# Reading a minibinder interface on a Hyphomicrobiales thioesterase

A methionine on one of the target's strands stood out at this site, offering a binder both backbone hydrogen bonds and a flexible, greasy side chain. The target was a thioesterase from Hyphomicrobiales, and the binder was an 83-residue miniprotein. All structures here were predicted, and every change in binding was computed rather than measured.

Target sequence: MDATRKFATMVTDDLIDGYGHMNMVHYLAAFSKAADLRLDASIRLSPDGSMTSGLVTAEARVAYKKEAMRGDNLLLTTWIADLDEKRVHVAQTMVRGDGTLLSTAEQLFLNFNLLSRRVEPFLPDVLAELGRGVEADSGKFDPGIVSRRMGISRIV

Starting binder: SEEKLDELMEKLMEKMDEFTKELKENYPDQMDKIPEVEVEAREDGSGGPEIEVEIKTDNEEFDEFVKETKEEFEDIIEENKNQ

Folding the sequences together gives this model.
């Protein structure tokens, strides 16, 4: 199954609060769309096309490093950082077209069965596909994106 | 391959920058109504790049510009497939 690792978008006026700066909530919205595109293998559909399982966000952390301005072009990349039987953890970057790192994010998702309304293990084929994603993305992202916790910490 | 996908995305990002520049030069009084551009990039089952480009506008003044720009994006994508 093909999975979208890269997603590019432009900062349009509806994302701007005031004089050309993208509002912090829209960074997370862009990261969430990028994660959805990367993890679409986790979505299950019934034969009639209705969704029967998907991912729900348990936690998200966004680090805001530089402002995005009206008309900036953004490149988002999503890597699968870790996985267990019912959870998937992603690392993400947001880069402006000139190469400037604007933001990083991490998100933790739970596999959710929409029929039972419970967090449940991934089906074996989905777990295997996500596991291949972990292997493919190993070493491809800054581990600092997912190794920090929010708060004041000592620098090593 | 991942390297081919990265190269193609770099070319598409350059095109997006040209698109934004052309909008600023040709429609300086309408920057609050510029078209939205989204690009999704993935590897297909053979390891080749697969790209989807979407350009949306509610402003009919941009319809021809958007059409021409979409064709340029598609040309870049097609040229990369042949290499």
């Amino acid at each position: 199954m093909d999975a979208t690792r890269k997603f590019a978008t432009m900062v349009t006026d509806d994302l701007i609060d005031g004089y050309g700066h993208m509002n912090m909530v829209h960074y997370l919205a862009a990261f969430s769309k990028a994660a959805d595109l990367r993890l679409d293998a986790s979505i299950r559909l019934s034969p009639d096309g209705s969704m029967t399982s998907g991912l729900v966000t348990a936690e998200a952390r966004v680090a805001y490093k530089k402002e995005a301005m009206r008309g900036d072009n953004l490149l988002l990349t999503t890597w699968i950082a870790d996985l267990d039987e019912k959870r998937v953890h992603v690392a993400q970057t947001m880069v402006r077209g000139d190469g400037t790192l604007l933001s990083t994010a991490e998100q933790l998702f739970l596999n959710f069965n929409l029929l039972s309304r419970r967090v449940e293990p991934f089906l074996p084929d989905v777990l295997a596909e996500l596991g291949r994603g972990v292997e493919a993305d190993s070493g491809k992202f800054d581990p600092g994106i997912v190794s920090r916790r929010m708060g004041i910490s000592r620098i090593v | 391959s991942e390297e081919k996908l990265d190269e193609l995305m770099e070319k598409l990002m350059e095109k997006m920058d040209e698109f934004t520049k052309e909008l600023k030069e040709n429609y300086p009084d309408q920057m609050d109504k510029i078209p939205e551009v989204e690009v999704e990039a993935r590897e297909d089952g053979s390891g080749g790049p697969e790209i989807e480009v979407e350009i949306k506008t509610d402003n009919e003044e941009f319809d021809e510009f958007v059409k021409e720009t979409k064709e340029e994006f598609e040309d870049i994508i097609e040229e990369n497939k042949n290499q």

The binder's first strand paired with the target backbone between Arg5 and Met10, while its first helix lay across target Lys6, Ala8, Asn73 and Leu75. Each variant was made from the best design so far, the current lead, and compared with it.

## 1. Phe73 to Leu

Replacing Phe73 with Leu, in the binder's second helix, raised computed binding, and this variant became the current lead. Neither side chain touched the target consistently. Elsewhere, binder Met13 gained packing against target Leu74, and binder Thr20 and Val37 gained hydrogen bonds to target Gly71 and Thr9, respectively. Binder Met16 lost contact with target Thr9, and binder Asp32 lost both a backbone hydrogen bond and a close like-charge approach to target Asp13. The benefit was probably indirect, perhaps from the binder settling differently around a smaller residue.

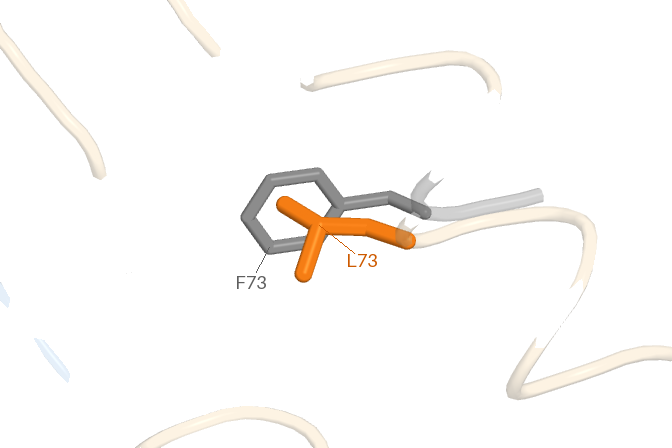
Binder Phe73 to Leu, with the old side chain gray and the new one orange; target residues, blue in close-ups, are too distant to appear. Throughout, dashed lines are the polar contacts of just the one model drawn; the text follows the consensus of the predictions, so the two can differ.

## 2. Arg42 to Gln

Arg42 to Gln, in the binder's first strand, was predicted to impair binding. Arginine had rested against target Ala3 and Thr4, whereas glutamine touched and hydrogen-bonded to target Arg5. The new bond apparently did not make up for leaving the target's N-terminal loop.

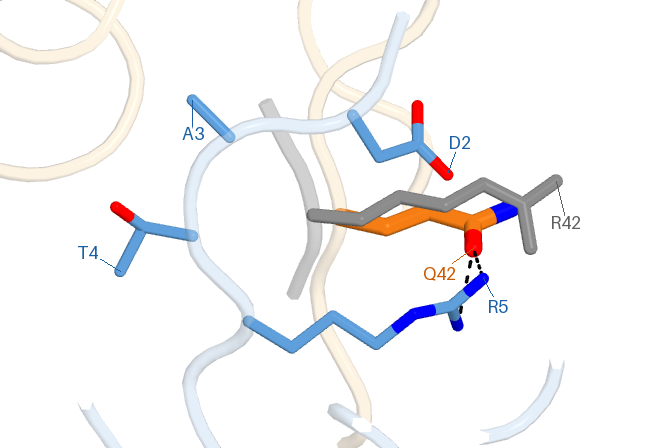
Binder Arg42 to Gln, with target Asp2, Ala3, Thr4 and Arg5.

## 3. Glu43 to Gln

Computed binding fell sharply when Glu43, in the loop after that strand, became Gln. The glutamate had only grazed target Asp2, Ala3 and Arg5, yet the variant could not be placed reliably. Lost attraction to Arg5 may have contributed, though such faint contacts explained little.

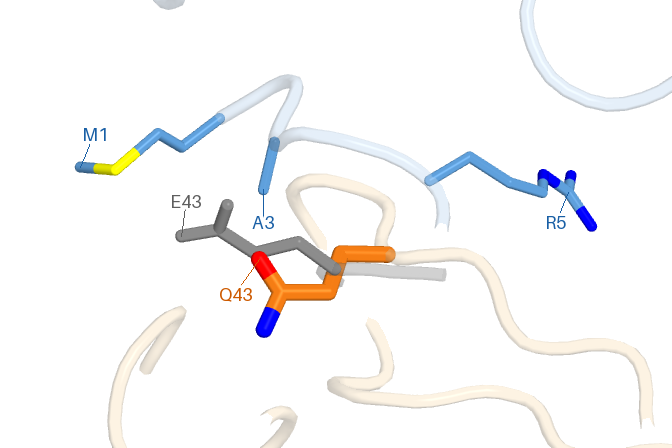
Binder Glu43 to Gln, with target Met1, Ala3 and Arg5.

## 4. Glu2 to Gln

Changing Glu2 to Gln, at the start of the binder's first helix, ranked far lower. Glutamate had formed a salt bridge with target Lys140, and no dependable complex emerged for the variant. Since glutamine is similar in size but neutral, the charge was probably what mattered.

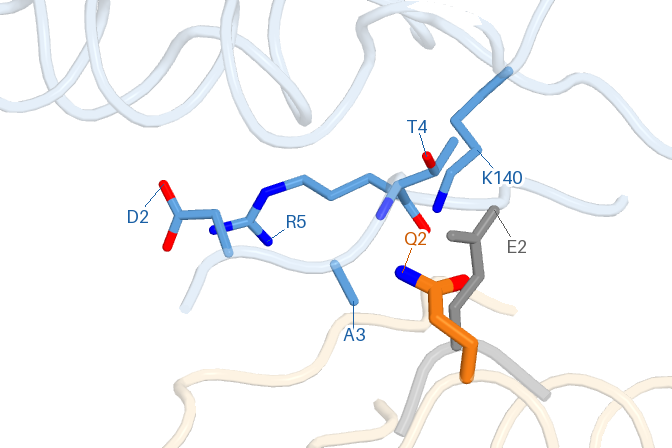
Binder Glu2 to Gln, with target residues including Arg5 and Lys140.

## 5. Thr20 to Ile

Thr20 to Ile, farther along the same helix, was predicted to impair binding severely. Threonine had nestled against target Gly71 and hydrogen-bonded to its backbone and to target Asn73. The variant's placement was uncertain, but swapping a hydroxyl for extra hydrocarbon likely suited this close, polar spot poorly.

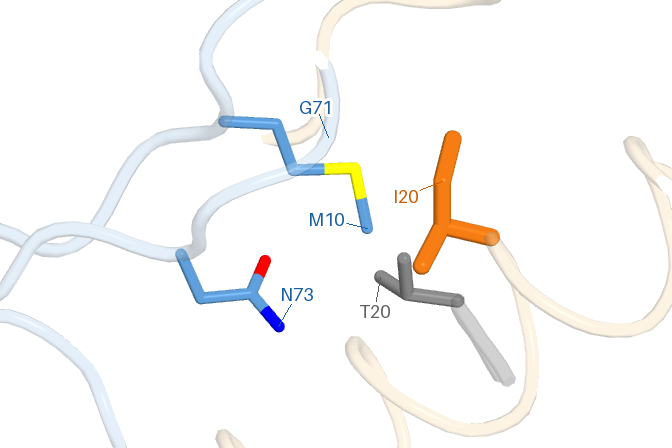
Binder Thr20 to Ile, with target Met10, Gly71 and Asn73.

## 6. Ile34 to Phe

With Ile34 changed to Phe, in the loop before the binder's first strand, computed binding went down. Isoleucine had packed against target Met10 and Arg70, while phenylalanine kept no lasting contact. Binder Met31 picked up Arg70 and binder Glu2 gained packing with target Lys140, but binder Phe19 left Met10 and binder Thr20 lost its bond to target Gly71. The rigid ring may have been too bulky to fit.

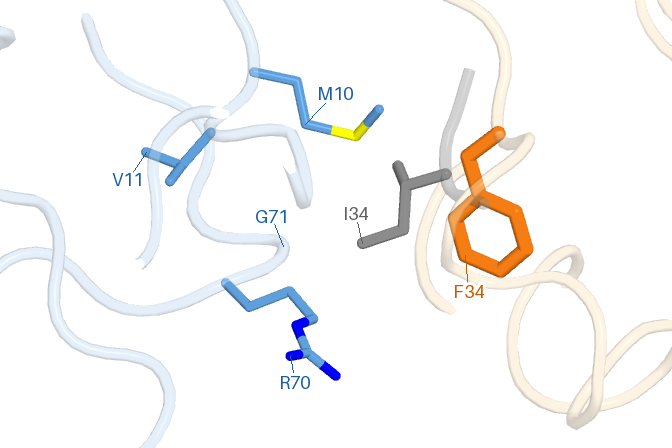
Binder Ile34 to Phe, with target Met10, Val11, Arg70 and Gly71.

## 7. Glu36 to Met

The variant carrying Glu36 to Met, in the binder's first strand, ranked lower. Glutamate had leaned on target Thr12, which methionine only brushed. Added hydrophobicity seemed to offer nothing beside this small, polar loop residue.

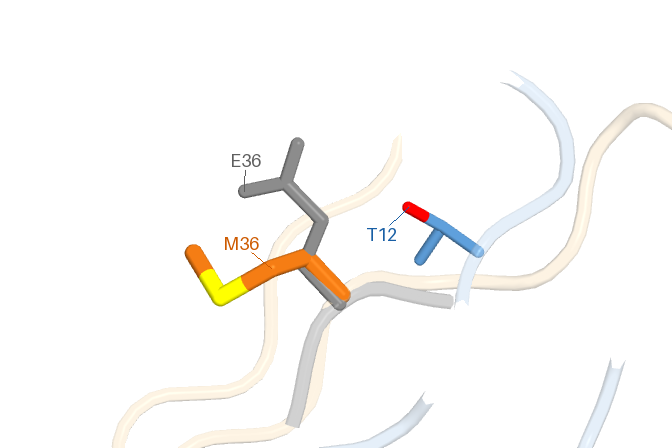
Binder Glu36 to Met, with target Thr12.

## 8. Met16 to Gln

Replacing Met16 with Gln in the binder's first helix sent computed binding far down. Methionine had packed against target Ala8 and Asn73, with a backbone hydrogen bond to the latter. No convincing bound arrangement remained, possibly because a polar amide is costly to bury where a thioether sits comfortably.

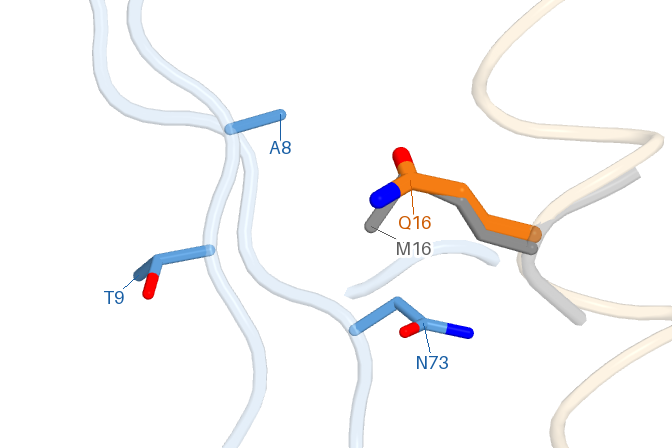
Binder Met16 to Gln, with target Ala8, Thr9 and Asn73.

## 9. Glu38 to Gln

Glu38 to Gln, midway along the binder's first strand, was predicted to impair binding. Glutamine kept the packing against target Phe7 but lost the salt bridge to target Lys33. Binder Glu40 took up contacts with both, while binder Met13 lost target Leu74 and binder Val37 lost its bond to target Thr9. A neighbouring acid was apparently an incomplete substitute.

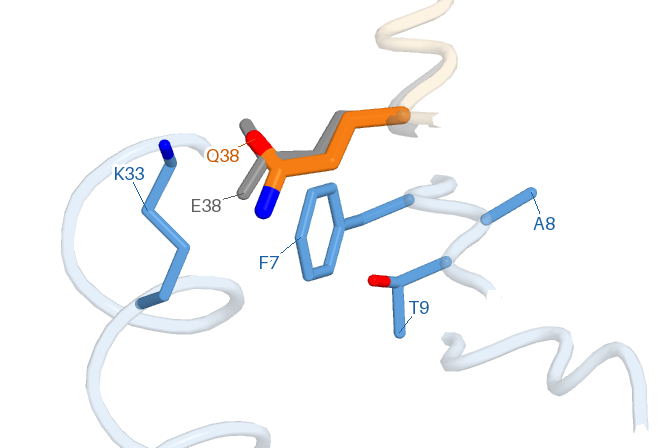
Binder Glu38 to Gln, with target Phe7, Ala8, Thr9 and Lys33.

## 10. Glu40 to Pro

Computed binding dropped steeply with Glu40 to Pro in the same strand. Glutamate had lain against target Leu37, and the variant had no trustworthy placement. Proline lacks a backbone NH and restricts the chain, so it may have distorted the strand between binder Val39 and Ala41, which both paired with the target backbone.

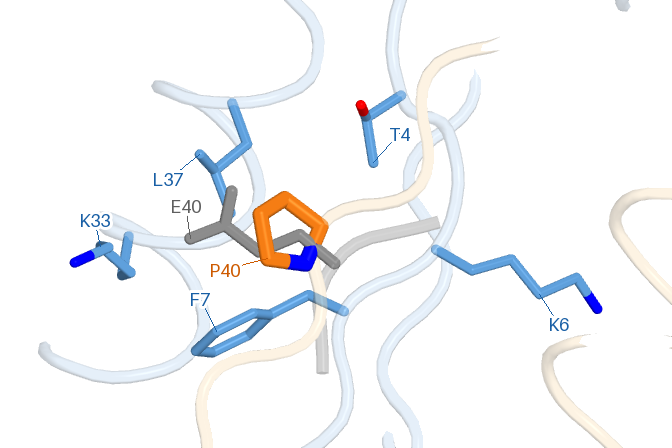
Binder Glu40 to Pro, with target residues including Phe7, Lys33 and Leu37.

## 11. Glu2 to Leu

Glu2 to Leu, in the binder's first helix, ranked lower than the current lead. Leucine could not reproduce the salt bridge to target Lys140, and the modelled complex was uncertain. Together with the glutamine result, this suggested that neither polarity nor hydrophobic bulk could stand in for the negative charge.

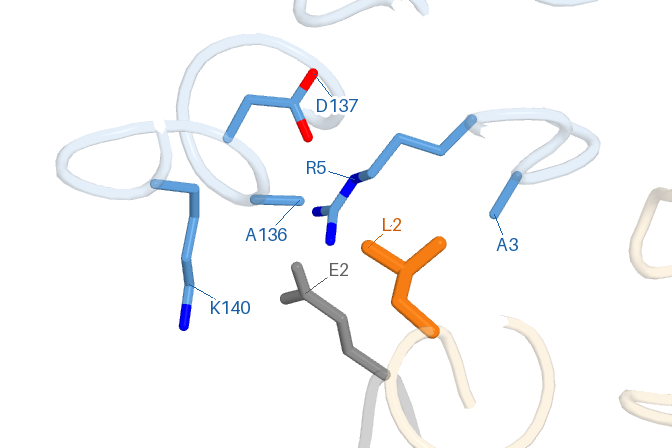
Binder Glu2 to Leu, with target residues including Arg5, Asp137 and Lys140.

## 12. Glu43 to Lys

Switching the binder's loop residue Glu43 to Lys was predicted to impair binding greatly. Glancing contacts with target Asp2, Ala3 and Arg5 gave way to an unreliable pose. Neutralizing and reversing the charge had now both been costly, which pointed to a role for the acid, although the contacts did not establish one.

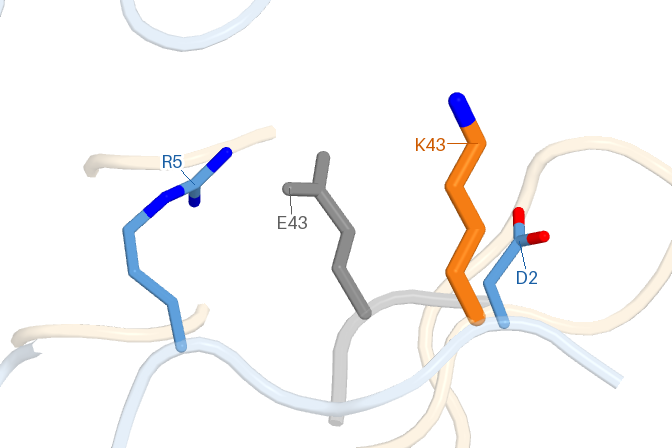
Binder Glu43 to Lys, with target Asp2 and Arg5.

## 13. Glu40 to Arg

Computed binding went down when Glu40, in the binder's first strand, became Arg. Both side chains packed against target Leu37, but binder Thr20 lost its hydrogen bond to the target Gly71 backbone. A positive charge in the neighbourhood of target Lys33 may also have been unfavorable.

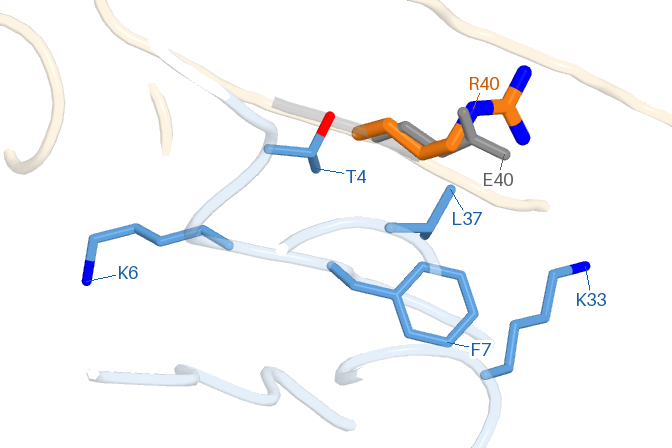
Binder Glu40 to Arg, with target residues including Lys6, Lys33 and Leu37.

## 14. Glu38 to Trp

The strand replacement Glu38 to Trp ranked far lower. Glutamate had combined packing against target Phe7 with a salt bridge to target Lys33, whereas the variant found no clear position. Like glutamine, tryptophan removed the charge, and its bulk could explain the heavier penalty.

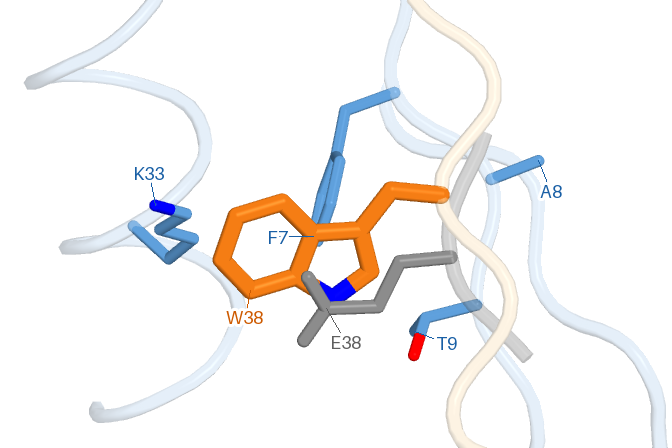
Binder Glu38 to Trp, with target Phe7, Ala8, Thr9 and Lys33.

## 15. Arg42 to Asn

Arg42 to Asn, in the binder's first strand, lowered computed binding. Arginine had lain along target Ala3 and Thr4, but the new complex was too uncertain to read. Both amides tried here were shorter and neutral, so reach, charge or both might have mattered.

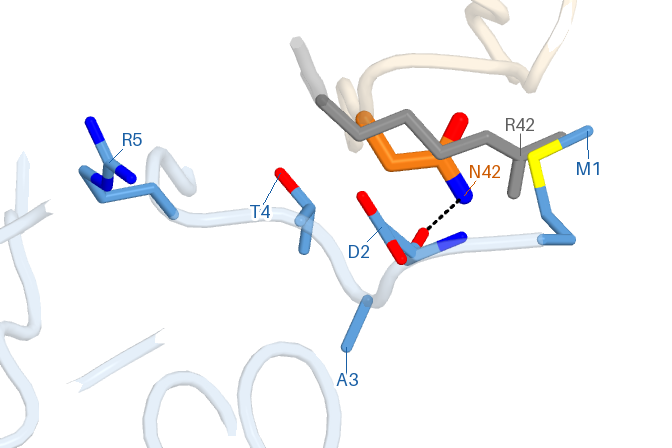
Binder Arg42 to Asn, with target Met1 through Arg5.

## 16. Met9 to Arg

A large fall in computed binding followed Met9 to Arg in the binder's first helix. Methionine had packed against target Lys6, and the variant yielded no credible pose. Arginine plausibly brought charge repulsion to a place where a neutral chain could lie along the lysine.

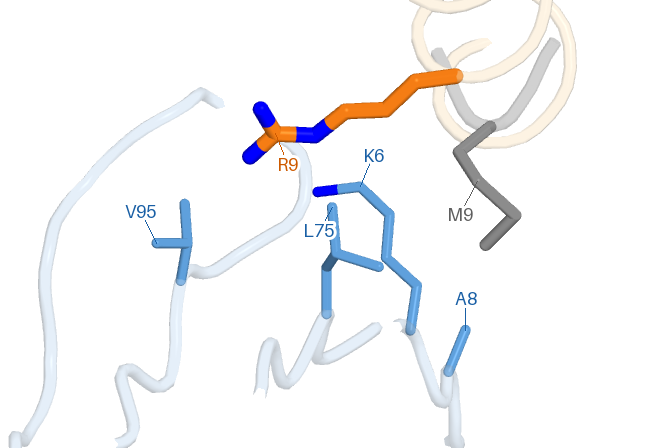
Binder Met9 to Arg, overlaid on the earlier design's pose, with target Lys6, Ala8, Leu75 and Val95.

## 17. Asp44 to Arg

Changing the binder's loop residue Asp44 to Arg ranked much lower. Aspartate had scarcely reached target Asp2, and the variant's position was unresolved. The contacts did not explain this, since simple charge pairing would have favored arginine. An altered loop shape was one possibility.

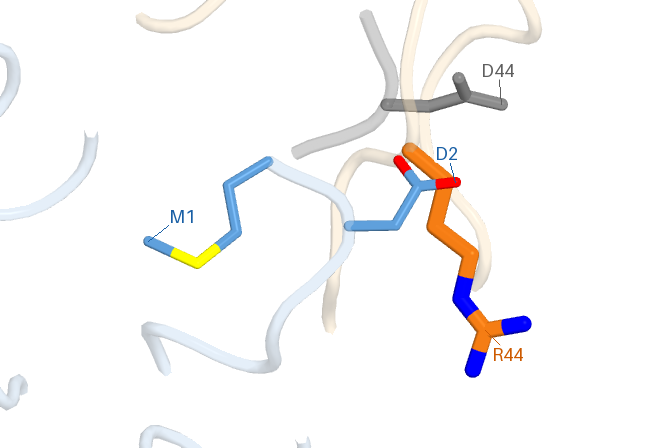
Binder Asp44 to Arg, overlaid on the earlier design's pose, with target Met1 and Asp2.

## 18. Val39 to Glu

Val39 to Glu, in the binder's first strand, was predicted to impair binding heavily. Valine had packed against target Ala8 and paired with its backbone, while the variant could not be positioned with confidence. Glutamate favors strands less and probably put a charge in a sheltered, nonpolar spot.

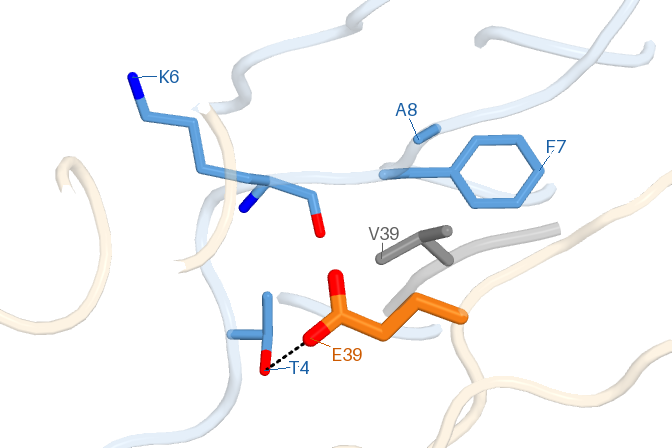
Binder Val39 to Glu, with target Thr4, Lys6, Phe7 and Ala8.

## 19. Ile34 to Leu

With the binder's loop residue Ile34 changed to Leu, computed binding went up sharply, and the variant became the current lead. Leucine kept the packing against target Met10 and Arg70, and binder Asp17 gained contact with target Gly97. Moving the side chain's branch point may have improved the fit without phenylalanine's bulk, though the contacts alone did not account for so large a gain.

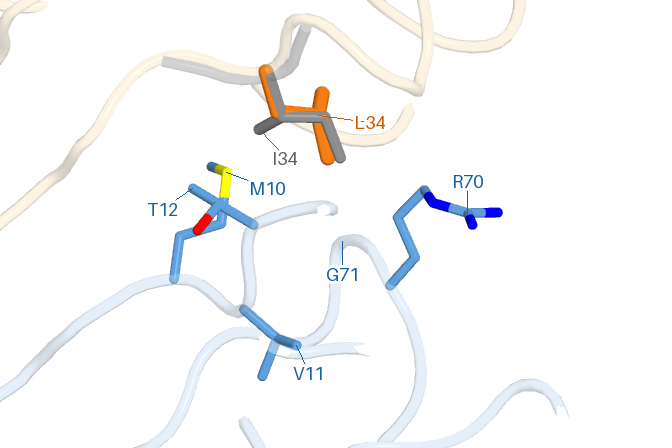
Binder Ile34 to Leu, with target Met10, Val11, Thr12, Arg70 and Gly71.

## The resulting design

The best design carried Phe73 to Leu and Ile34 to Leu. It ranked far higher than the start, and its interface was predicted with confidence.

Final binder: SEEKLDELMEKLMEKMDEFTKELKENYPDQMDKLPEVEVEAREDGSGGPEIEVEIKTDNEEFDEFVKETKEELEDIIEENKNQ

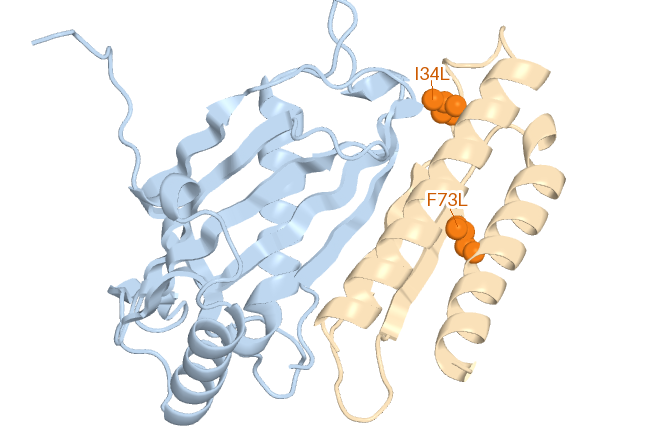
The whole final complex, with the target pale blue, the binder pale orange and the changed side chains, Leu34 and Leu73, as orange spheres.

## What this target wanted from a binder

The predictions favored a strand paired to the target backbone through binder Val37, Val39 and Ala41, with a compact nonpolar side chain at 39 and no proline at 40. Along that strand, they preferred Glu36 beside target Thr12, Glu38 at target Phe7 and Lys33, Glu40 at target Leu37, and the long Arg42 against the target's N-terminal loop.

On the binder's first helix, they favored an acid at 2 for target Lys140, nonpolar methionines at 9 and 16, and a small hydrogen-bonding threonine at 20. At binder position 34, against target Met10 and Arg70, leucine ranked above isoleucine and phenylalanine below it. Leucine was also preferred at binder position 73, away from the interface.

The changes to avoid, by these predictions, were polar or charged replacements at nonpolar contacts, aromatic bulk at 34 or 38, and removal of the binder acids tested, including Glu43 and Asp44, which hardly touched the target.